Biochemist: A glutamine on our target, the energy-coupling factor transporter ATP-binding protein EcfA2 from Bacillota, touches both helices of a 94-residue starting minibinder.

The target sequence is: MRPECIVLDEPTAMLDPSGRKEVIKTITELNKKYGITIVLITHYMEEAVEADRIYVMDSGKVVIEGKPKEVFKQVETMKKLGLDVPQMTELAYELNKSGVHIKEDILTIDEMVNELCQLR

The starting binder is: RRRRARDVLDAAGGYVVILESDSEDERIPKAFAAFLRRRFGFRATISRDPDTGRPRLTIDYDADIDDDALEELFDLEAAYRAAGIEVRRVRVAR

This is the structural model for those sequences.
């Protein structure tokens, strides 16, 4: 019998980055191919980027929720909660602080490469 | 990818990574330096190449860098190139 929902509590915590990507690929296929709802609990922000929605927890409460771009562009707020943002999002934040105007909601290396190439 | 990077670090005993911009604009190298300092705690300094006058970002990290940081560092190479930054890795002799 195929489950309708799978809850995974930090399923990649003991894996290296390559193993983490492989696990995320597998659970993404379960969601896309079989329509299984995936609830992923993780502290790796790059894994959360793959989600349809993110719920940020603090002291047992949801304090921020939304699509990855809506949540992670709130860099200052995430830092005040003691949380990271994706590396490319943080780099975009630093570029804007230095006066290099770039999209604030960049999540991935491909998006960052596109933005930087347009700047010459 | 990860294994390749670790093999290079082990052989060198450490790295200094030199990032040379193809522009006189310091804003991009400064942003990368601030990012590297904040995210990884690396020693990252901005200087000017005495021959060309172009900005140079120097990153000094050693062989005990963890696997997650190493993966992130290597993912940055595409961003460096897109920003017009040439990456050079100089083996630290020790």
């Amino acid at each position: 019998m195929r489950p309708e929902c799978i809850v995974l509590d930090e399923p990649t915590a003991m894996l290296d980055p390559s193993g983490r990507k492989e696990v995320i690929k597998t659970i993404t296929e379960l969601n896309k191919k079989y329509g299984i709802t995936i609830v992923l609990i993780t502290h790796y922000m790059e894994e959360a980027v793959e989600a349809d929605r993110i719920y940020v927890m603090d002291s047992g409460k949801v304090v921020i929720e939304g699509k990855p771009k809506e949540v992670f562009k709130q860099v200052e707020t995430m830092k005040k909660l003691g949380l990271d943002v994706p590396q490319m999002t943080e780099l975009a934040y630093e570029l804007n602080k230095s006066g290099v105007h770039i999209k604030e909601d960049i999540l991935t290396i491909d998006e960052m490469v596109n933005e930087l190439c347009q700047l010459r | 990818r990860r294994r390749r990077a670790r093999d290079v670090l082990d052989a060198a005993g450490g790295y200094v990574v030199i990032l040379e911009s193809d522009s006189e604009d310091e804003r991009i190298p400064k942003a990368f330096a601030a990012f590297l300092r904040r995210r990884f705690g690396f020693r990252a300094t901005i200087s000017r190449d005495p021959d060309t006058g172009r900005p140079r970002l120097t990153i000094d990290y050693d062989a005990d860098i963890d696997d997650d940081a190493l993966e992130e560092l290597f993912d940055l190479e595409a961003a460096y190139r897109a920003a017009g930054i040439e990456v050079r890795r100089v083996r630290v002799a020790r």

How do they meet?

Structural biologist: All structures and outcomes here are computed predictions, not measurements. The binder's first helix lies along target Gln87, Glu90, Leu91, Glu94 and Leu95, while its second reaches Gln87, Ile109, Val113 and Leu116.

Biochemist: What does the replacement I85Y do?

Structural biologist: It gives a better predicted binder and becomes the current lead. Neither side chain at this loop position steadily touches the target, so the effect is presumably indirect. Elsewhere, binder Asp67 gains contact with target Pro17, and binder Leu76 with target Leu91.

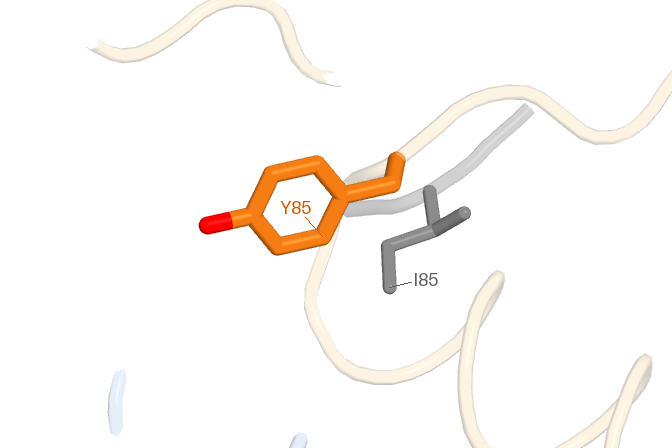
I85Y, with the old side chain gray and the new orange; target residues, blue in these close-ups, are too distant to appear. The close-ups each come from a single predicted structure, whose polar contacts are dashed; some don't hold up in repeat predictions, and the text doesn't count them.

Biochemist: And A82F, in the second helix?

Structural biologist: Predicted affinity is lower, so the lead stands. Phenylalanine rests against target Val113 just as alanine does, and the contacts don't explain the decline.

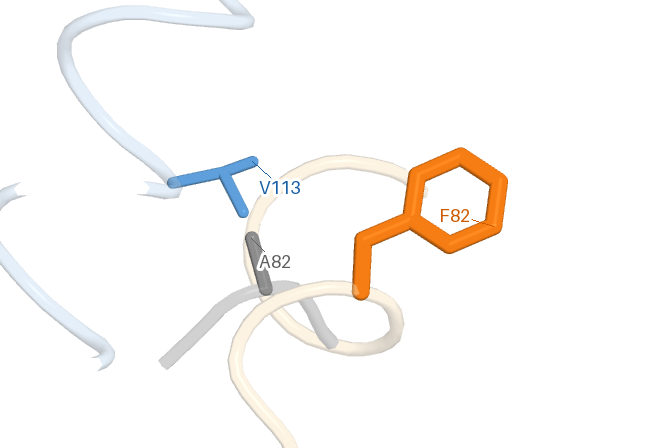
A82F beside target Val113.

Biochemist: What about F32D+A34L+E71R?

Structural biologist: The calculation strongly disfavors it, and the binder docks differently. Binder position 32 loses its hydrophobic contact with target Leu91, position 34 its faint touch on Glu94, and position 71 its salt bridge to Lys21. Burying aspartate or facing lysine with arginine could each be costly.

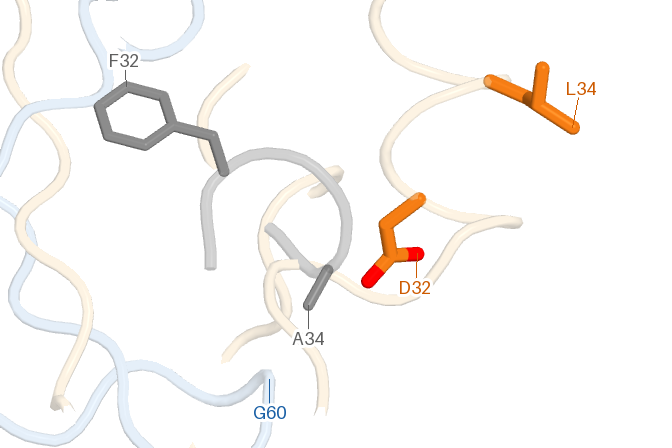
F32D+A34L with target Gly60.

Biochemist: How does I28A+R39I+L76T fare?

Structural biologist: It is far inferior by the score, with no reliable placement on the target. In the lead, binder Ile28 grazes target Leu95 and Val100, binder Arg39 meets Gln87 and pairs with Glu90, and binder Leu76 touches Leu91. Charge and hydrophobic surface go together, so blame can't be divided.

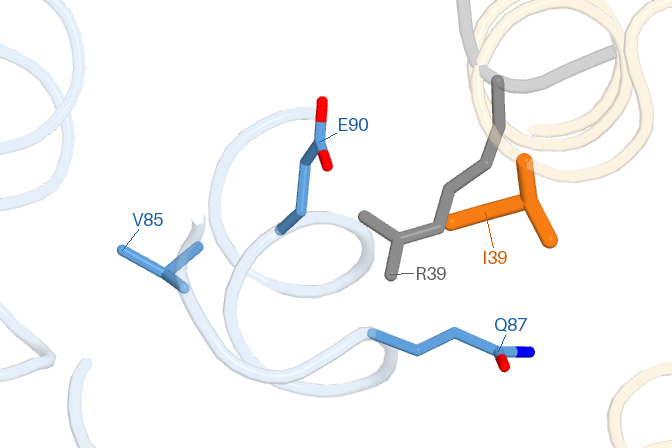
R39I overlaid on the earlier pose, with target Val85, Gln87 and Glu90.

Biochemist: What happens with D75I?

Structural biologist: Predicted affinity is much lower. Both side chains lie against target Ile109 from the second helix, so the contacts offer no explanation. A hydrophobic neighbor doesn't guarantee that a hydrophobic replacement helps.

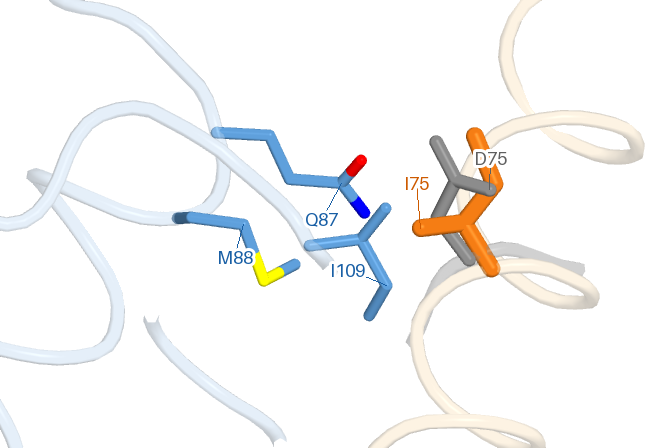
D75I with target Gln87, Met88 and Ile109.

Biochemist: And F35H, in the first helix?

Structural biologist: The calculation favors it, and it joins I85Y in the current lead. Histidine keeps phenylalanine's contacts with target Gln87, Glu90 and Leu91 and adds a hydrogen bond to Gln87. A ring with polar nitrogens probably suits this partly polar patch. Binder Leu76 also switches from target Leu91 to Gln87.

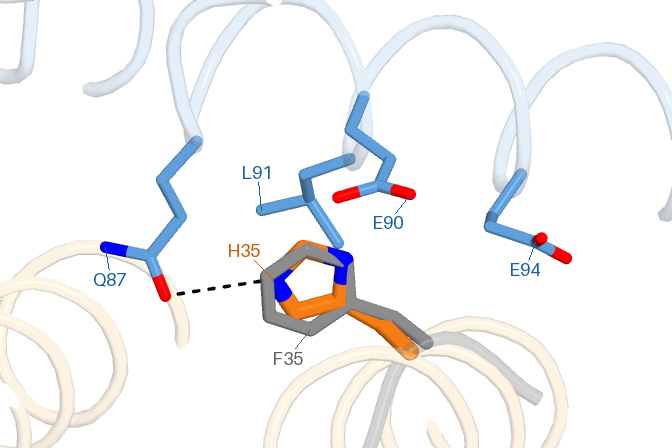
F35H with target Gln87, Glu90, Leu91 and Glu94.

Biochemist: What does R89L do?

Structural biologist: It makes a far poorer predicted binder. This strand position has no lasting target contact either way, yet the pose moves, and binder Arg39 loses a salt bridge to target Asp84. An effect through the binder's own fold is possible.

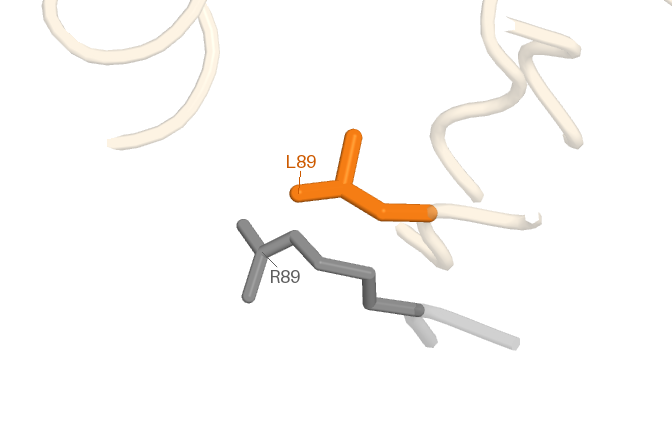
R89L, with no target residue near enough to show.

Biochemist: How about I28L?

Structural biologist: That design is inferior by the score. Both isomers touch target Val100 from the first helix. Their different branching may matter, but the contacts reveal no cause.

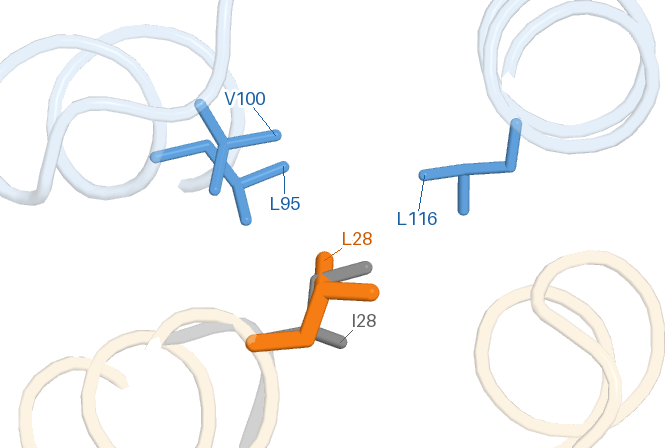
I28L with target Leu95, Val100 and Leu116.

Biochemist: And S23D?

Structural biologist: It is heavily disfavored by the calculation, which finds no trustworthy binding position. Binder Ser23 sits in a loop without a steady target partner, so no lost contact accounts for this.

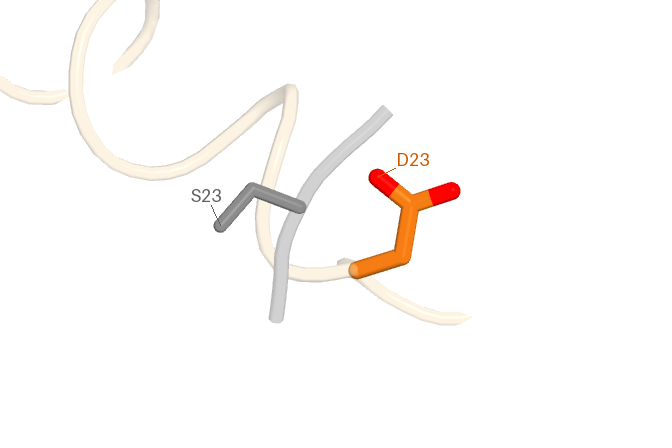
S23D overlaid on the earlier pose, with no target residue nearby.

Biochemist: What comes of A31P?

Structural biologist: Predicted affinity is far lower. Proline keeps alanine's contacts with target Glu94 and Leu95 and adds Ser98, but the pose shifts. Lacking a backbone amide hydrogen, it probably distorts the first helix.

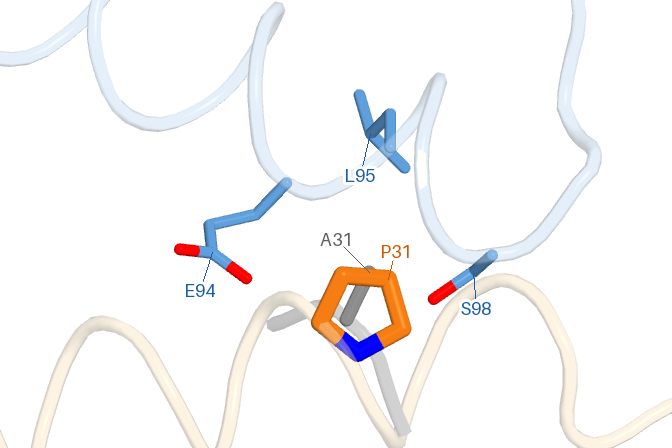
A31P with target Glu94, Leu95 and Ser98.

Biochemist: What about R27V+H35N+D75P?

Structural biologist: This is a much poorer predicted binder. Binder Val27 keeps target Ser98 but loses arginine's reach to Val100 and its hydrogen bond to the Gly99 backbone. Binder Asn35 retains only Leu91. Binder Pro75 still touches Ile109, though it may strain its helix. Any of these could contribute.

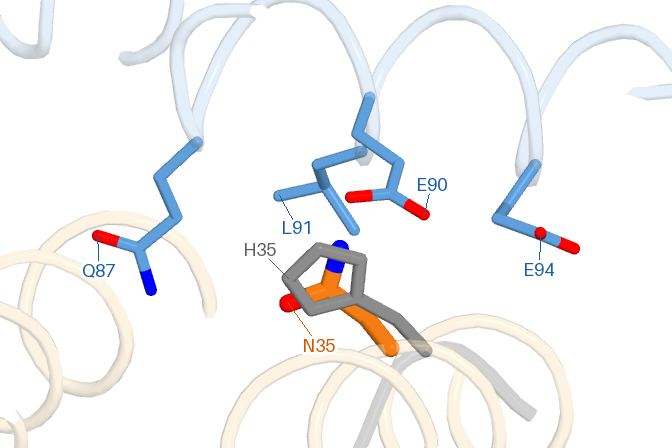
H35N with target Gln87, Glu90, Leu91 and Glu94.

Biochemist: And H35F+E71L+A83G?

Structural biologist: By the score, it is greatly inferior. Binder position 35 gives up its hydrogen bond to target Gln87, position 71 loses Pro17 and the Lys21 salt bridge, and position 83 now only brushes Leu116 and Arg120. The earlier comparison of phenylalanine with histidine suggests that this reversal bears part of the cost.

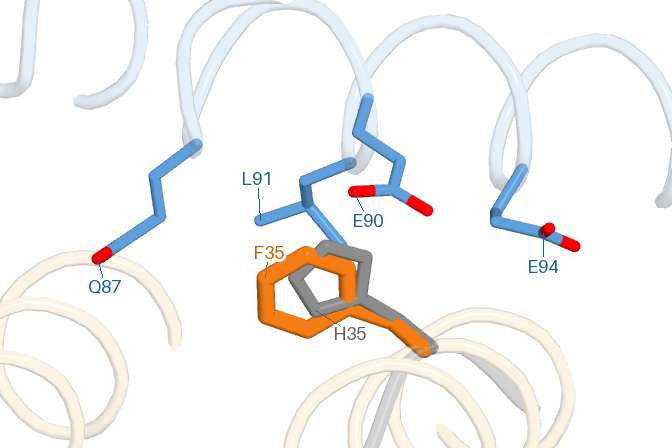
H35F with target Gln87, Glu90, Leu91 and Glu94.

Biochemist: How does R38I compare?

Structural biologist: Predicted affinity is lower. From the first helix, binder Arg38 forms salt bridges with target Glu90 and Glu94, which isoleucine merely skims. Losing those bridges apparently outweighs any relief from repulsion by target Lys79.

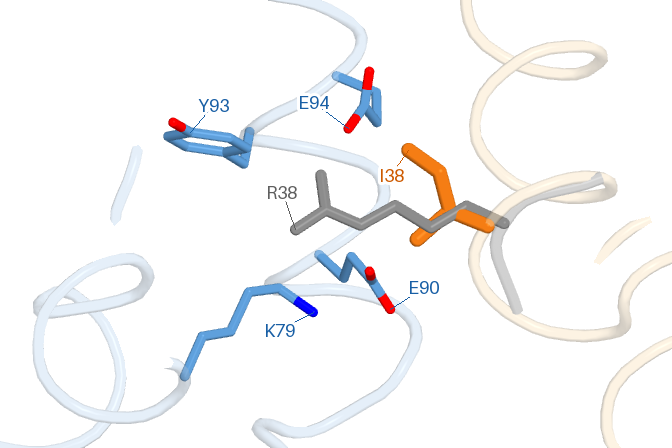
R38I with target Lys79, Glu90, Tyr93 and Glu94.

Biochemist: And R38K?

Structural biologist: Predicted affinity is about the same, so the lead keeps arginine. Lysine loses target Glu90 but still pairs with Glu94, and lies near Lys97 rather than Lys79. Taken with isoleucine, this suggests that positive charge matters more than which side chain supplies it.

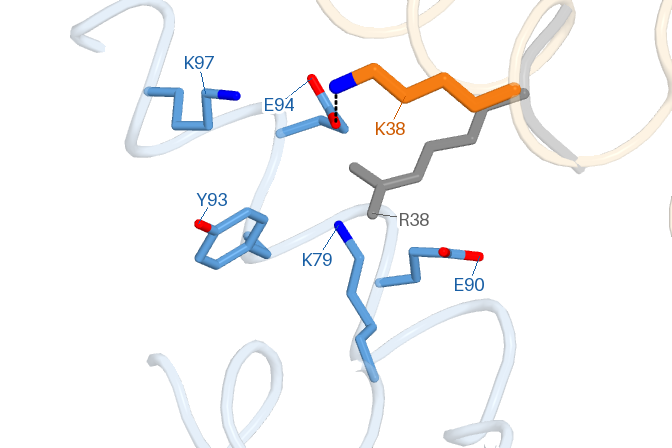
R38K with target Lys79, Glu90, Tyr93, Glu94 and Lys97.

Biochemist: What does R38W+R39T+D67F do?

Structural biologist: The calculation disfavors it sharply and cannot place it with confidence. It removes the arginines that pair with target Asp84, Glu90 and Glu94, plus an aspartate lying against target Pro17 near Asp16. Leaving the acidic patch without partners is a plausible cause, though not an isolated one.

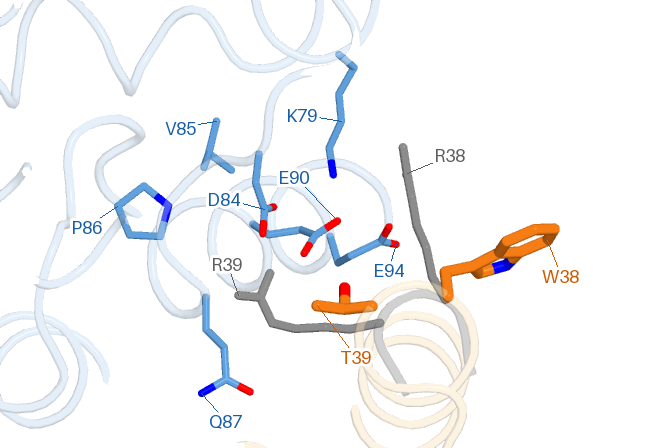
R38W+R39T overlaid on the earlier pose, with target residues including Asp84, Glu90 and Glu94.

Biochemist: How about A82Y?

Structural biologist: It is roughly level by the score, and alanine stays. Tyrosine also touches target Val113. Binder Asp22 gains a salt bridge to target Arg120, while binder Arg38 loses its bridge to Glu90. Since tyrosine is tolerated, bulk alone is unlikely to explain the phenylalanine result.

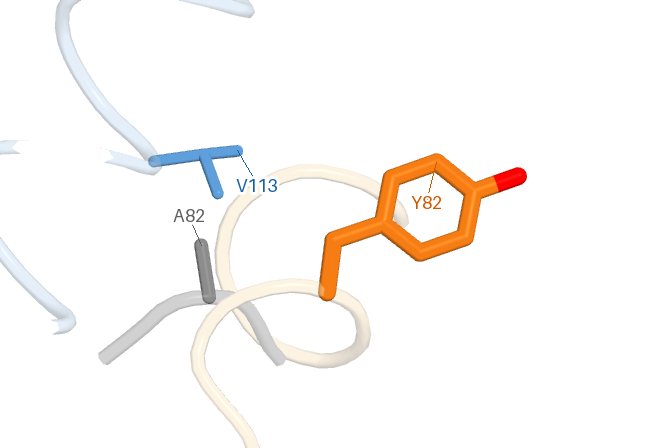
A82Y beside target Val113.

Biochemist: And H35W+R38H+A79L?

Structural biologist: Predicted affinity is a great deal lower. Binder Trp35 adds target Met88 and hydrogen-bonds to the Gln87 backbone, and binder Leu79 presses against Met88, Met112, Val113 and Leu116, where alanine makes only glancing contacts. Binder His38, however, loses arginine's salt bridges. Lost charge or crowding may outweigh the extra packing.

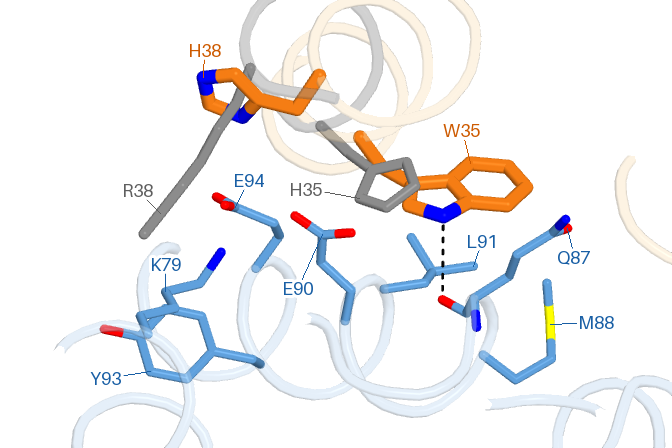
H35W+R38H with target residues including Gln87, Met88, Glu90 and Glu94.

Biochemist: What about F40H+L76F+A82S?

Structural biologist: It is a far poorer predicted binder. Binder position 40 has no steady target contact before or after, binder Phe76 adds target Met88 to Gln87, and binder Ser82 keeps Val113. These contacts leave the drop unexplained.

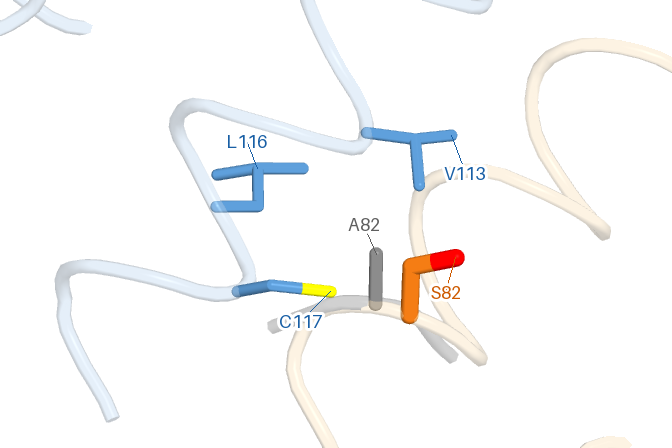
A82S with target Val113, Leu116 and Cys117.

Biochemist: And E72Q+E86R+V90E?

Structural biologist: It is superior by the score and becomes the current lead. Binder Gln72 keeps glutamate's packing and backbone hydrogen bond with target Gln87, while the replacements at strand positions 86 and 90 make no stable target contact. Elsewhere, binder His35 gains a hydrogen bond to target Glu90, binder Arg39 bonds to the Val85 backbone, and binder Ala34 settles against Glu94. Removing negative charge near target Glu46 might help, but no single replacement can take the credit.

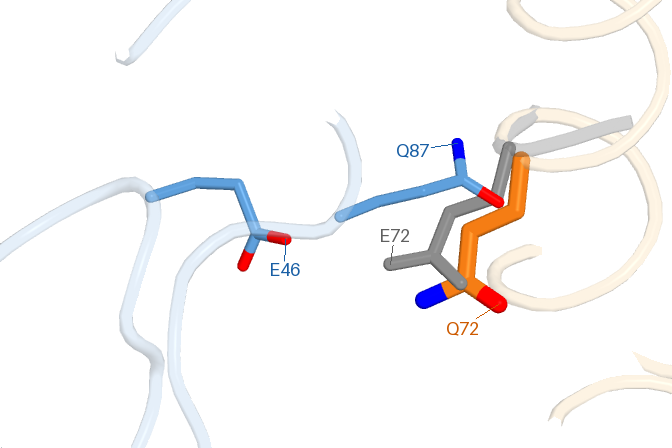
E72Q with target Glu46 and Gln87.

Biochemist: Which design is best overall?

Structural biologist: That one, carrying I85Y+F35H+E72Q+E86R+V90E. It is a far better predicted binder than the start, with a confidently modelled interface.

Its sequence is: RRRRARDVLDAAGGYVVILESDSEDERIPKAFAAHLRRRFGFRATISRDPDTGRPRLTIDYDADIDDDALEQLFDLEAAYRAAGYRVRRERVAR

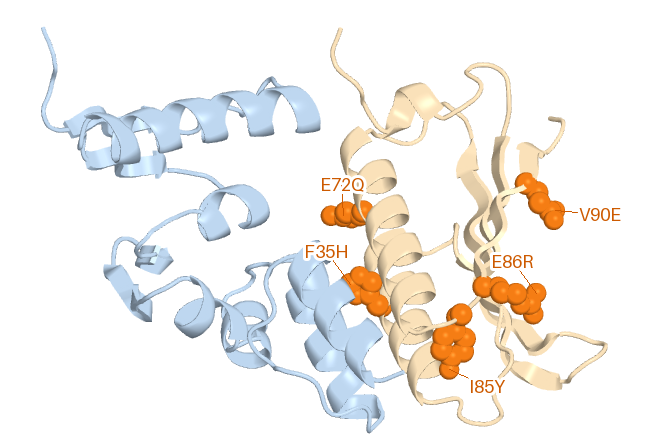
The final complex, with the target pale blue, the binder pale orange and the changed side chains as orange spheres.

Biochemist: So what does this target want from a binder?

Structural biologist: The predictions favor histidine at binder position 35, where it packs and hydrogen-bonds at target Gln87 and Glu90, and positive charge at 38, facing Glu90 and Glu94. They also favor alanine over proline at 31, isoleucine over leucine at 28, and aspartate over isoleucine at 75.

The best model further relies on binder Arg39 at target Asp84 and Glu90, Arg27 at Gly99, and Phe32 at Leu91. Along the second helix, binder Asp68 and Glu71 pair with target Arg20 and Lys21, Gln72 and Leu76 meet Gln87, and alanines 82 and 83 face Val113 and Leu116. Most of these have no individual test.

Away from the interface, the predictions favor keeping binder Tyr85, Ser23 and Arg89. They argue against prolines within the helices, stripping out salt bridges, and adding hydrophobic bulk merely to gain contact.